The target is a bacterial DUF4258 domain-containing protein.

Target sequence: MSDVPGHLRASDAKKRIRCIQKDGWVLFSRHAEDEMRKDELSLRDVENVLRGGVVREPEWENGSWRYHVETSKIRVVIAFRDENTLVVVTAMRRNR

Starting minibinder sequence: MTINEHIDNFKKLFLDAANGGDPVTKRLGDPNDIFVNFVRNFISRMEKKFSPETVAKLMAAYEKVMASGLTDAEELGKLFKEEAKKAVN

This is the structural model for those sequences.
């Protein structure tokens, strides 16, 4: 757990996201839920971005590796808890 | 996986998260916040694999747990597993 390689290249992160969406857990922080409400983003919107969006290389933020997953309209920021679970840290419409 | 196996896996993963101290999980809140997050995800996933009747039974189990007033992770997980399995079997 403490040595989980949360520092994944974007291509590996994309594969992990795909696996988690199929057989794992996609969880939402309180902050993400608040931001989604403000921007009128549904759970389905975020799931679609995670499925089809571009995964960027990771950034170290607030004690964990974070991955931006983006379409032209929506940015979703995630962190991996482990190989079977990710947390959506925030989500927003782009061009705000 | 069968619905019973999914319910068992739900409890295991929920308790692992609720009992963990990792920085990512801490963003989810207290055990009730974590429970709600896990059930929402679980229901969404079960809607893709099982009948609407099965999903409604899982929702009923969730509602019983939320009405229970429980705040302890072990009790929340135990009650949900018991009620969900009773409802679908």
């Amino acid at each position: 757990m403490s040595d989980v390689p949360g520092h994944l290249r974007a291509s590996d992160a994309k594969k992990r996201i795909r696996c988690i969406q199929k057989d794992g857990w996609v969880l939402f922080s309180r902050h993400a839920e608040d931001e989604m409400r403000k921007d009128e983003l549904s759970l389905r919107d975020v799931e679609n971005v995670l499925r089809g969006g571009v995964v960027r290389e990771p950034e170290w933020e607030n004690g964990s590796w974070r991955y931006h997953v983006e379409t032209s309209k929506i940015r979703v920021v995630i962190a991996f808890r482990d190989e079977n679970t990710l947390v959506v840290v925030t989500a927003m419409r782009r061009n705000r | 996986m069968t619905i019973n196996e999914h319910i068992d896996n739900f409890k295991k993963l929920f308790l692992d998260a609720a009992n963990g101290g990792d920085p990512v999980t801490k963003r989810l809140g207290d055990p009730n916040d974590i429970f709600v997050n896990f059930v929402r995800n679980f229901i969404s996933r079960m809607e893709k694999k099982f009948s609407p009747e099965t999903v409604a039974k899982l929702m009923a189990a969730y509602e019983k747990v939320m009405a229970s007033g429980l705040t302890d992770a072990e009790e929340l997980g135990k009650l949900f597993k018991e009620e969900a399995k009773k409802a679908v079997n």

All structures and binding outcomes here come from computational prediction, not from measurement.

Per the model, valine in place of the binder's Asn37 probably lowers affinity for the target by a wide margin. In the starting design, which is the first baseline, this helix 3 asparagine rests against target Leu27 and Phe28 and hydrogen bonds to the backbone of Phe28. Valine's side chain cannot make that bond, and its branched shape may fit poorly against the target strand. The variant cannot be placed on the target with confidence, so this reading rests on the old contacts alone. Asn37 stays.

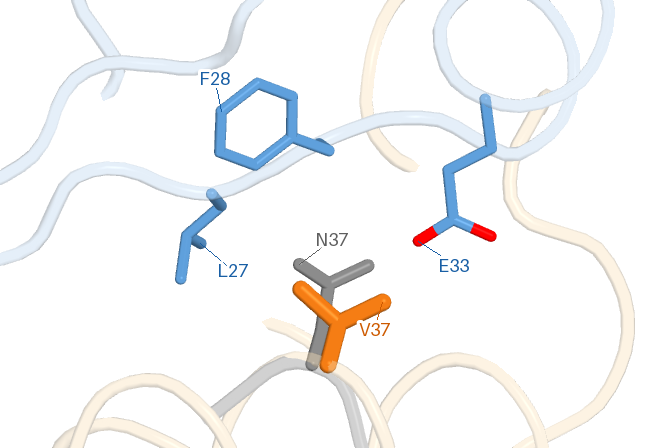
Valine (orange) in place of binder Asn37 (gray), with target Leu27, Phe28 and Glu33 in blue. These views use one predicted model apiece and draw its polar contacts as dashes; the text follows the consensus of the predictions, so the two can differ.

Against the baseline, glutamate in place of Arg40 is predicted to make a poorer binder. Arg40, on binder helix 3, forms a salt bridge with target Glu33 and lies against target Leu43. The model gives no reliable arrangement for the new complex, but the reversed charge plausibly turns an attraction to Glu33 into a repulsion. The substitution is dropped.

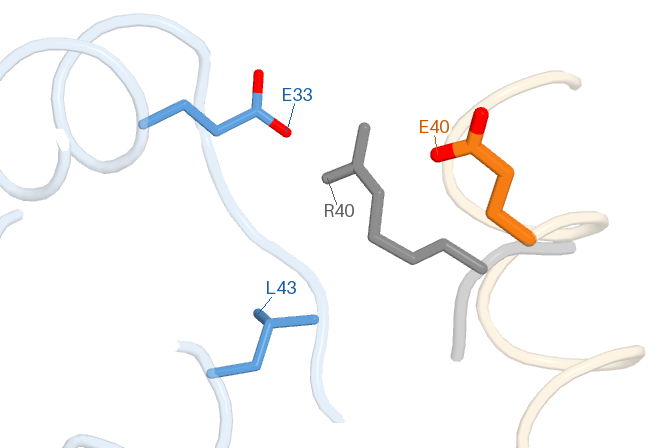
Glutamate in place of binder Arg40, with target Glu33 and Leu43.

Our model suggests that methionine in place of Arg27 greatly enhances recognition of the target. The arginine, on binder helix 2, holds its positive charge close to that of target Arg66. Methionine is neutral and settles against target Val89, so the gain may reflect both relief from repulsion and a new hydrophobic contact. Elsewhere, binder Asn37 loses its packing against target Phe28 but keeps the hydrogen bond. This variant becomes the baseline.

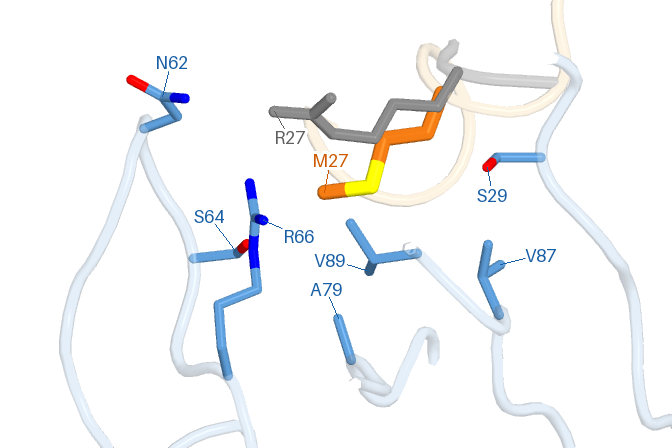
Methionine in place of binder Arg27, with target residues including Ser29, Arg66, Val87 and Val89.

Serine in place of Asn41 is evaluated next, and the resulting design is expected to bind more tightly than the baseline. Asn41, on binder helix 3, touches target Trp25 and Val26 and hydrogen bonds to the Val26 backbone. Serine keeps that bond and the Trp25 contact while giving up the packing against Val26, and binder Arg45 now also reaches Trp25. A shorter polar side chain may satisfy the target strand while letting the helix sit more comfortably. Ser41 is carried forward with Met27.

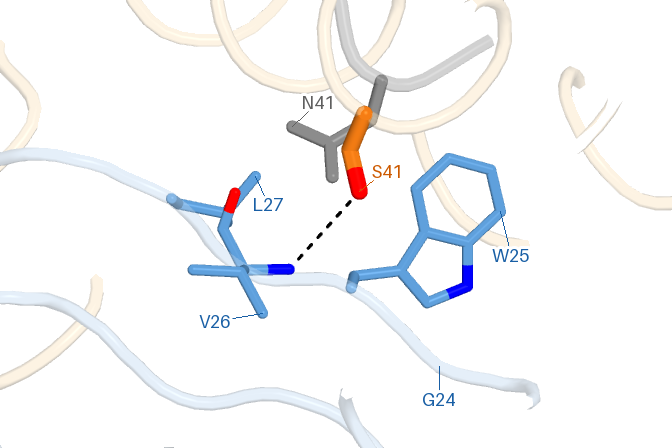
Serine in place of binder Asn41, with target Gly24, Trp25, Val26 and Leu27.

With histidine in place of Asn37, the binder is predicted to underperform the baseline by a large margin. Histidine still hydrogen bonds to the backbone of target Phe28, but its packing shifts from target Leu27 to Phe28, and binder Met27 loses a contact with target Val87. The hydrogen bond alone therefore seems insufficient. Taken with the valine variant, this suggests that the site needs a side chain that is both polar and compact. The baseline keeps its asparagine.

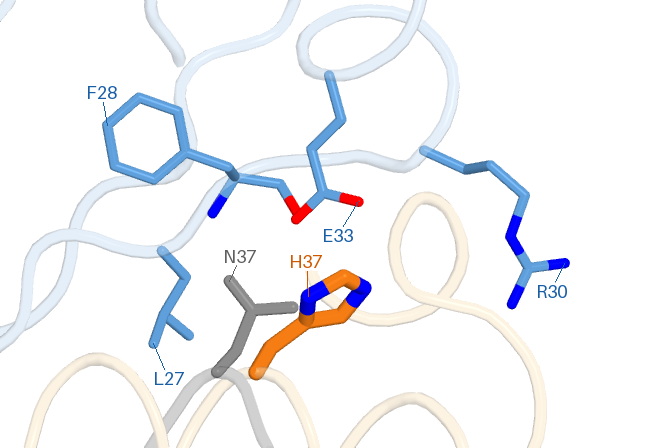
Histidine in place of binder Asn37, with target Leu27, Phe28, Arg30 and Glu33.

Per the model, asparagine in place of Asp16 probably does not alter affinity for the target. Asp16, on binder helix 1, hydrogen bonds to target Arg81 through its backbone. Asparagine preserves this and adds another hydrogen bond to Arg81, but removes a negative charge near the arginine. The two effects may roughly cancel, and Asp16 is retained.

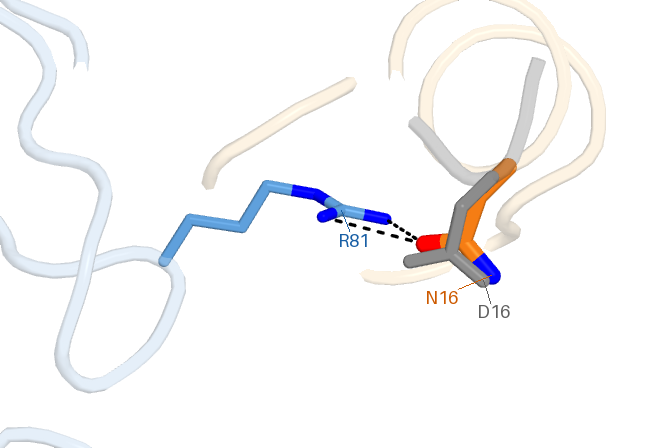
Asparagine in place of binder Asp16, with target Arg81.

Against the baseline, glutamate in place of Pro23 is predicted to leave binding about the same. The proline, on binder helix 2, only grazes target Gly63, and the glutamate does likewise. The position seems too peripheral for even this large change in chemistry to matter. The baseline stands.

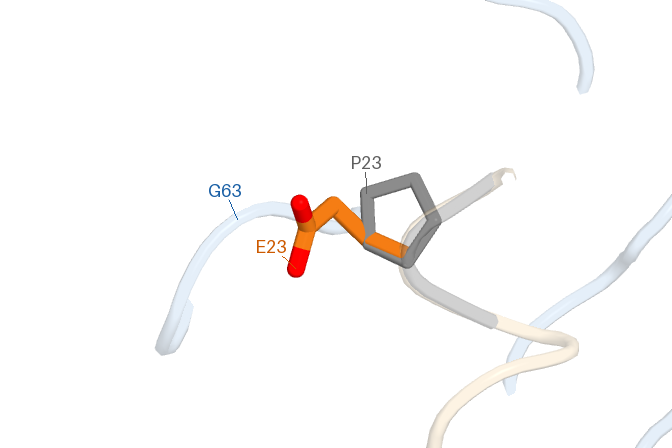
Glutamate in place of binder Pro23, with target Gly63.

Our model suggests that leucine in place of Val24 enhances recognition of the target. Valine, on binder helix 2, contacts target Ala79, Phe80, Arg81 and Val87, whereas leucine contacts only Ala79 and Arg81. Nearby, binder Met27 gains packing against target Ser29 and a backbone-to-backbone hydrogen bond with target Arg30, and binder Leu28 meets target Phe28. In exchange, Met27 and Leu28 both leave target Val87, and binder Asp16 loses its backbone bond to Arg81. The longer side chain may reseat helix 2 in a better position overall, although such mixed changes do not single out a cause. Leu24 joins the baseline.

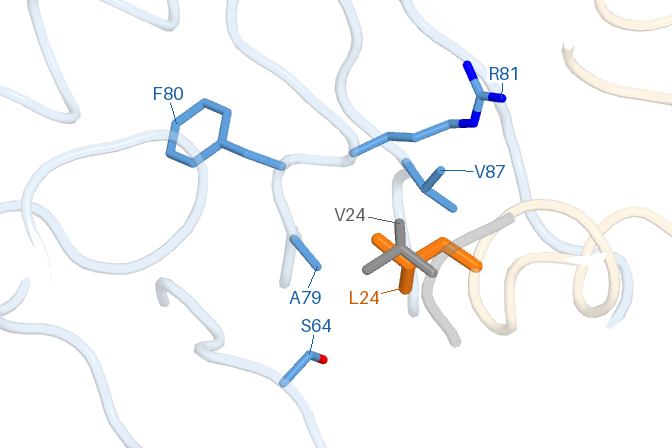
Leucine in place of binder Val24, with target residues including Ala79, Phe80, Arg81 and Val87.

The next variant has valine in place of Ala17, and it is expected to bind about as tightly as the baseline. Alanine, on binder helix 1, scarcely reaches target Arg81, while valine makes fuller contact with it. Binder Leu28 also trades target Phe28 for Val87. The added packing apparently brings no net benefit, and Ala17 stays.

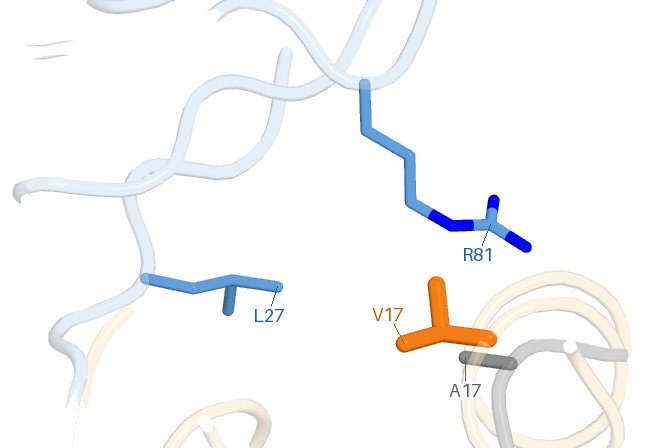
Valine in place of binder Ala17, with target Leu27 and Arg81.

With tyrosine in place of Ala17, the design underperforms the baseline in the model. The ring extends well beyond the alanine's faint contact to lie against target Leu27, Arg81 and Thr85, but the salt bridge between binder Asp33 and target Arg30 is lost. Since valine is tolerated, a likely reading is that the site has room for a modest side chain, while a large ring shifts the binder at a cost elsewhere. The tyrosine is not kept.

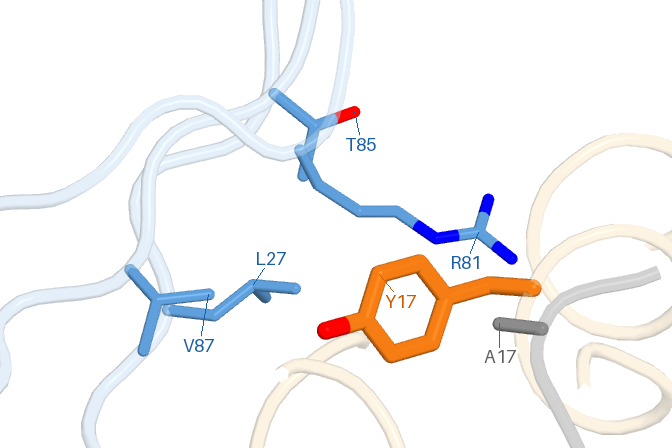
Tyrosine in place of binder Ala17, with target Leu27, Arg81, Thr85 and Val87.

Per the model, tyrosine in place of Leu28 probably lowers affinity sharply. The leucine, on binder helix 2, sits against target Leu27 and Phe28, while the tyrosine contacts target Leu27 and Val87. Binder Asp16 regains its backbone bond to target Arg81, but binder Lys49 loses a salt bridge with target Asp23. A rigid ring with a polar tip may be hard to accommodate on this hydrophobic patch, though the contacts alone do not account for the size of the drop. Leu28 remains.

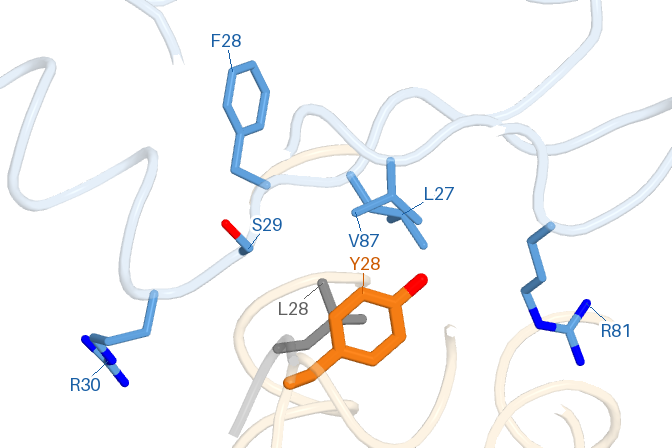
Tyrosine in place of binder Leu28, with target residues including Leu27, Phe28, Arg81 and Val87.

Against the baseline, alanine in place of Leu13 is predicted to make a better binder. Both side chains touch target Trp25 from binder helix 1. With alanine, binder Asp16 recovers its backbone bond to target Arg81, although it also comes near the like charge of target Asp82, and binder Ser41 loses contact with Trp25. The tryptophan is also surrounded by binder phenylalanines, so a smaller residue here may ease crowding and let helix 1 approach more closely. Ala13 is carried forward with Leu24, Met27 and Ser41.

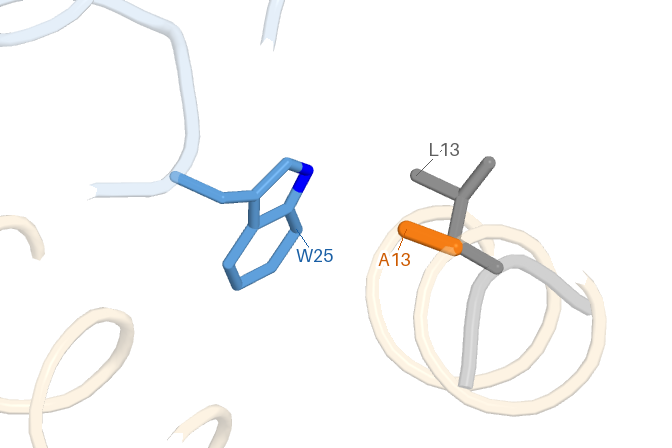
Alanine in place of binder Leu13, with target Trp25.

Our model suggests that methionine in place of Leu24 does not affect recognition of the target. From binder helix 2, methionine lies against target Ala79 and Arg81 just as leucine does. Both are hydrophobic and reach farther than the original valine, which may be what this site rewards. The baseline keeps leucine.

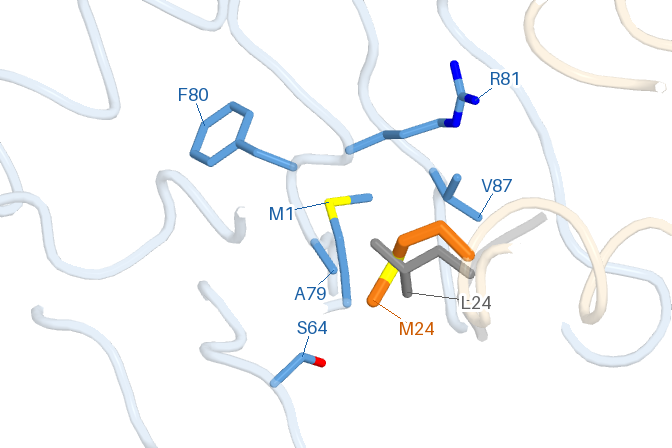
Methionine in place of binder Leu24, with target residues including Ala79, Phe80, Arg81 and Val87.

Tyrosine in place of Arg40 is now under evaluation, and the resulting binder is computed to be about as tight as the baseline. The arginine's salt bridge with target Glu33 disappears, and its packing against target Leu43 dwindles to a light touch. That salt bridge thus appears to contribute little in this background. The substitution is not adopted.

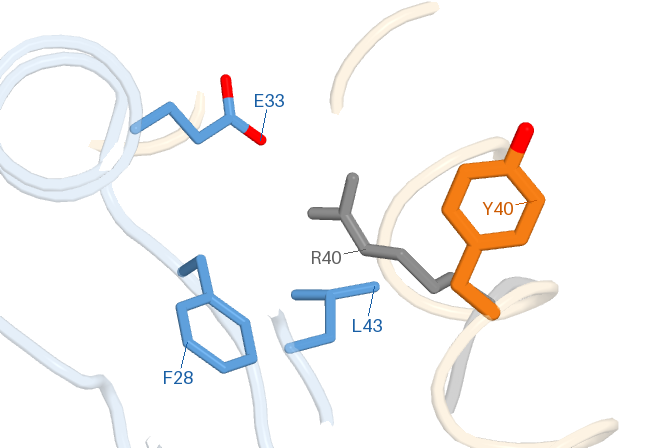
Tyrosine in place of binder Arg40, with target Phe28, Glu33 and Leu43.

With valine in place of Arg40, predicted binding matches the baseline. Valine also gives up the salt bridge to target Glu33 and only brushes target Leu43. Since neutral residues of very different sizes are tolerated, the earlier glutamate penalty more likely comes from adding a negative charge than from losing arginine, although that variant has a different baseline. Arg40 stays.

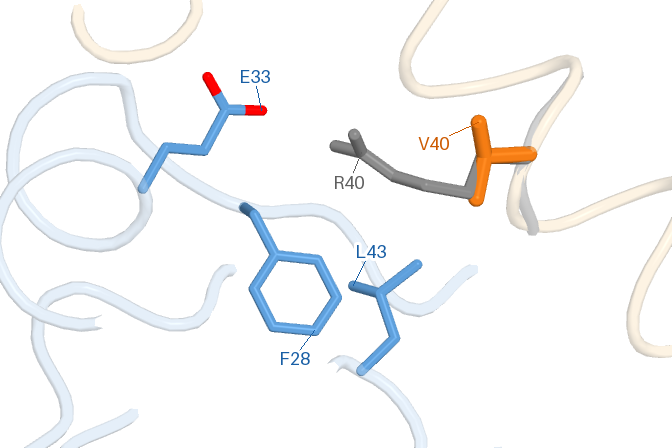
Valine in place of binder Arg40, with target Phe28, Glu33 and Leu43.

Per the model, valine in place of Ala17, this time with Ala13 present, probably leaves affinity unaltered. Valine again turns a marginal contact with target Arg81 into closer packing. Trimming binder residue 13, one helical turn away, does not seem to make that contact more valuable. Ala17 is retained.

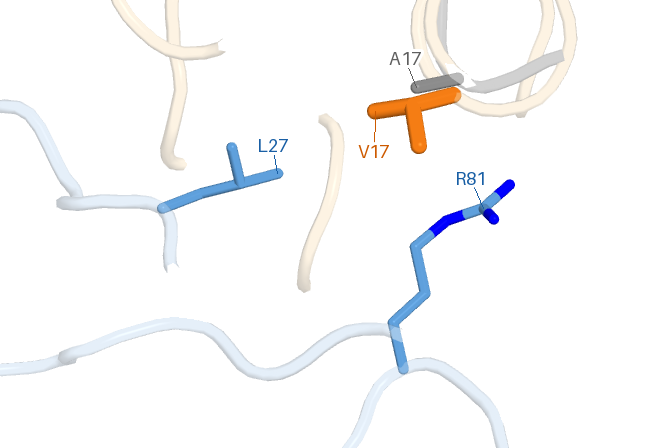
Valine in place of binder Ala17, shown with target Leu27 and Arg81.

The best design overall has alanine in place of Leu13, leucine in place of Val24, methionine in place of Arg27 and serine in place of Asn41. It is predicted to bind far better than the starting design, and its interface is modelled with confidence.

Final sequence: MTINEHIDNFKKAFLDAANGGDPLTKMLGDPNDIFVNFVRSFISRMEKKFSPETVAKLMAAYEKVMASGLTDAEELGKLFKEEAKKAVN

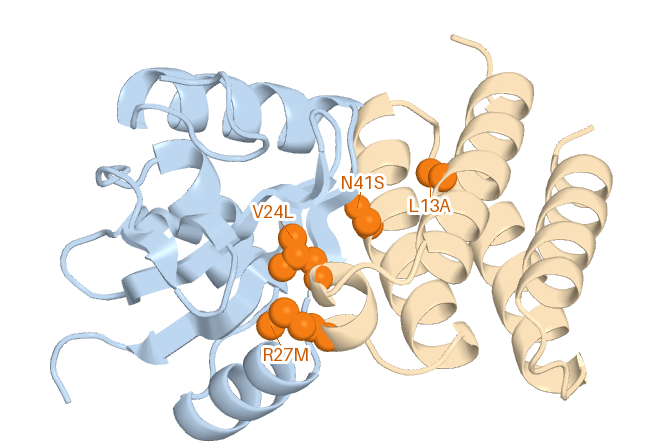
The whole final complex, with the target in pale blue, the binder in pale orange and the side chains that differ from the start as orange spheres.

The predictions favor a binder that covers the hydrophobic side chains of the target's strands and meets their backbone with compact polar residues. Binder Phe10, Ala13, Phe38 and Phe42 gather around target Trp25, with alanine preferred over leucine at position 13. On helix 3, Asn37 and Ser41 hydrogen bond to the backbones of target Phe28 and Val26. On helix 2, the model favors aliphatic side chains: leucine or methionine at 24 against target Ala79 and Arg81, methionine at 27 against target Ser29 and Val89, and leucine at 28 against target Leu27.

Around these contacts, binder Asp16 and Asp22 pair with target Arg81, binder Asp33 with target Arg30, and binder Lys49 with target Asp23. Asparagine serves equally well at 16, while the other charged residues named here and the phenylalanines are not varied, so their importance is inferred from contacts alone. Binder position 23 tolerates glutamate, position 17 tolerates valine, and position 40 accepts tyrosine or valine as readily as arginine.

The predictions favor avoiding arginine at binder position 27, near target Arg66, and glutamate at position 40, near target Glu33. They also weigh against a bulky tyrosine at 17, and strongly against tyrosine at 28 and either valine or histidine at 37.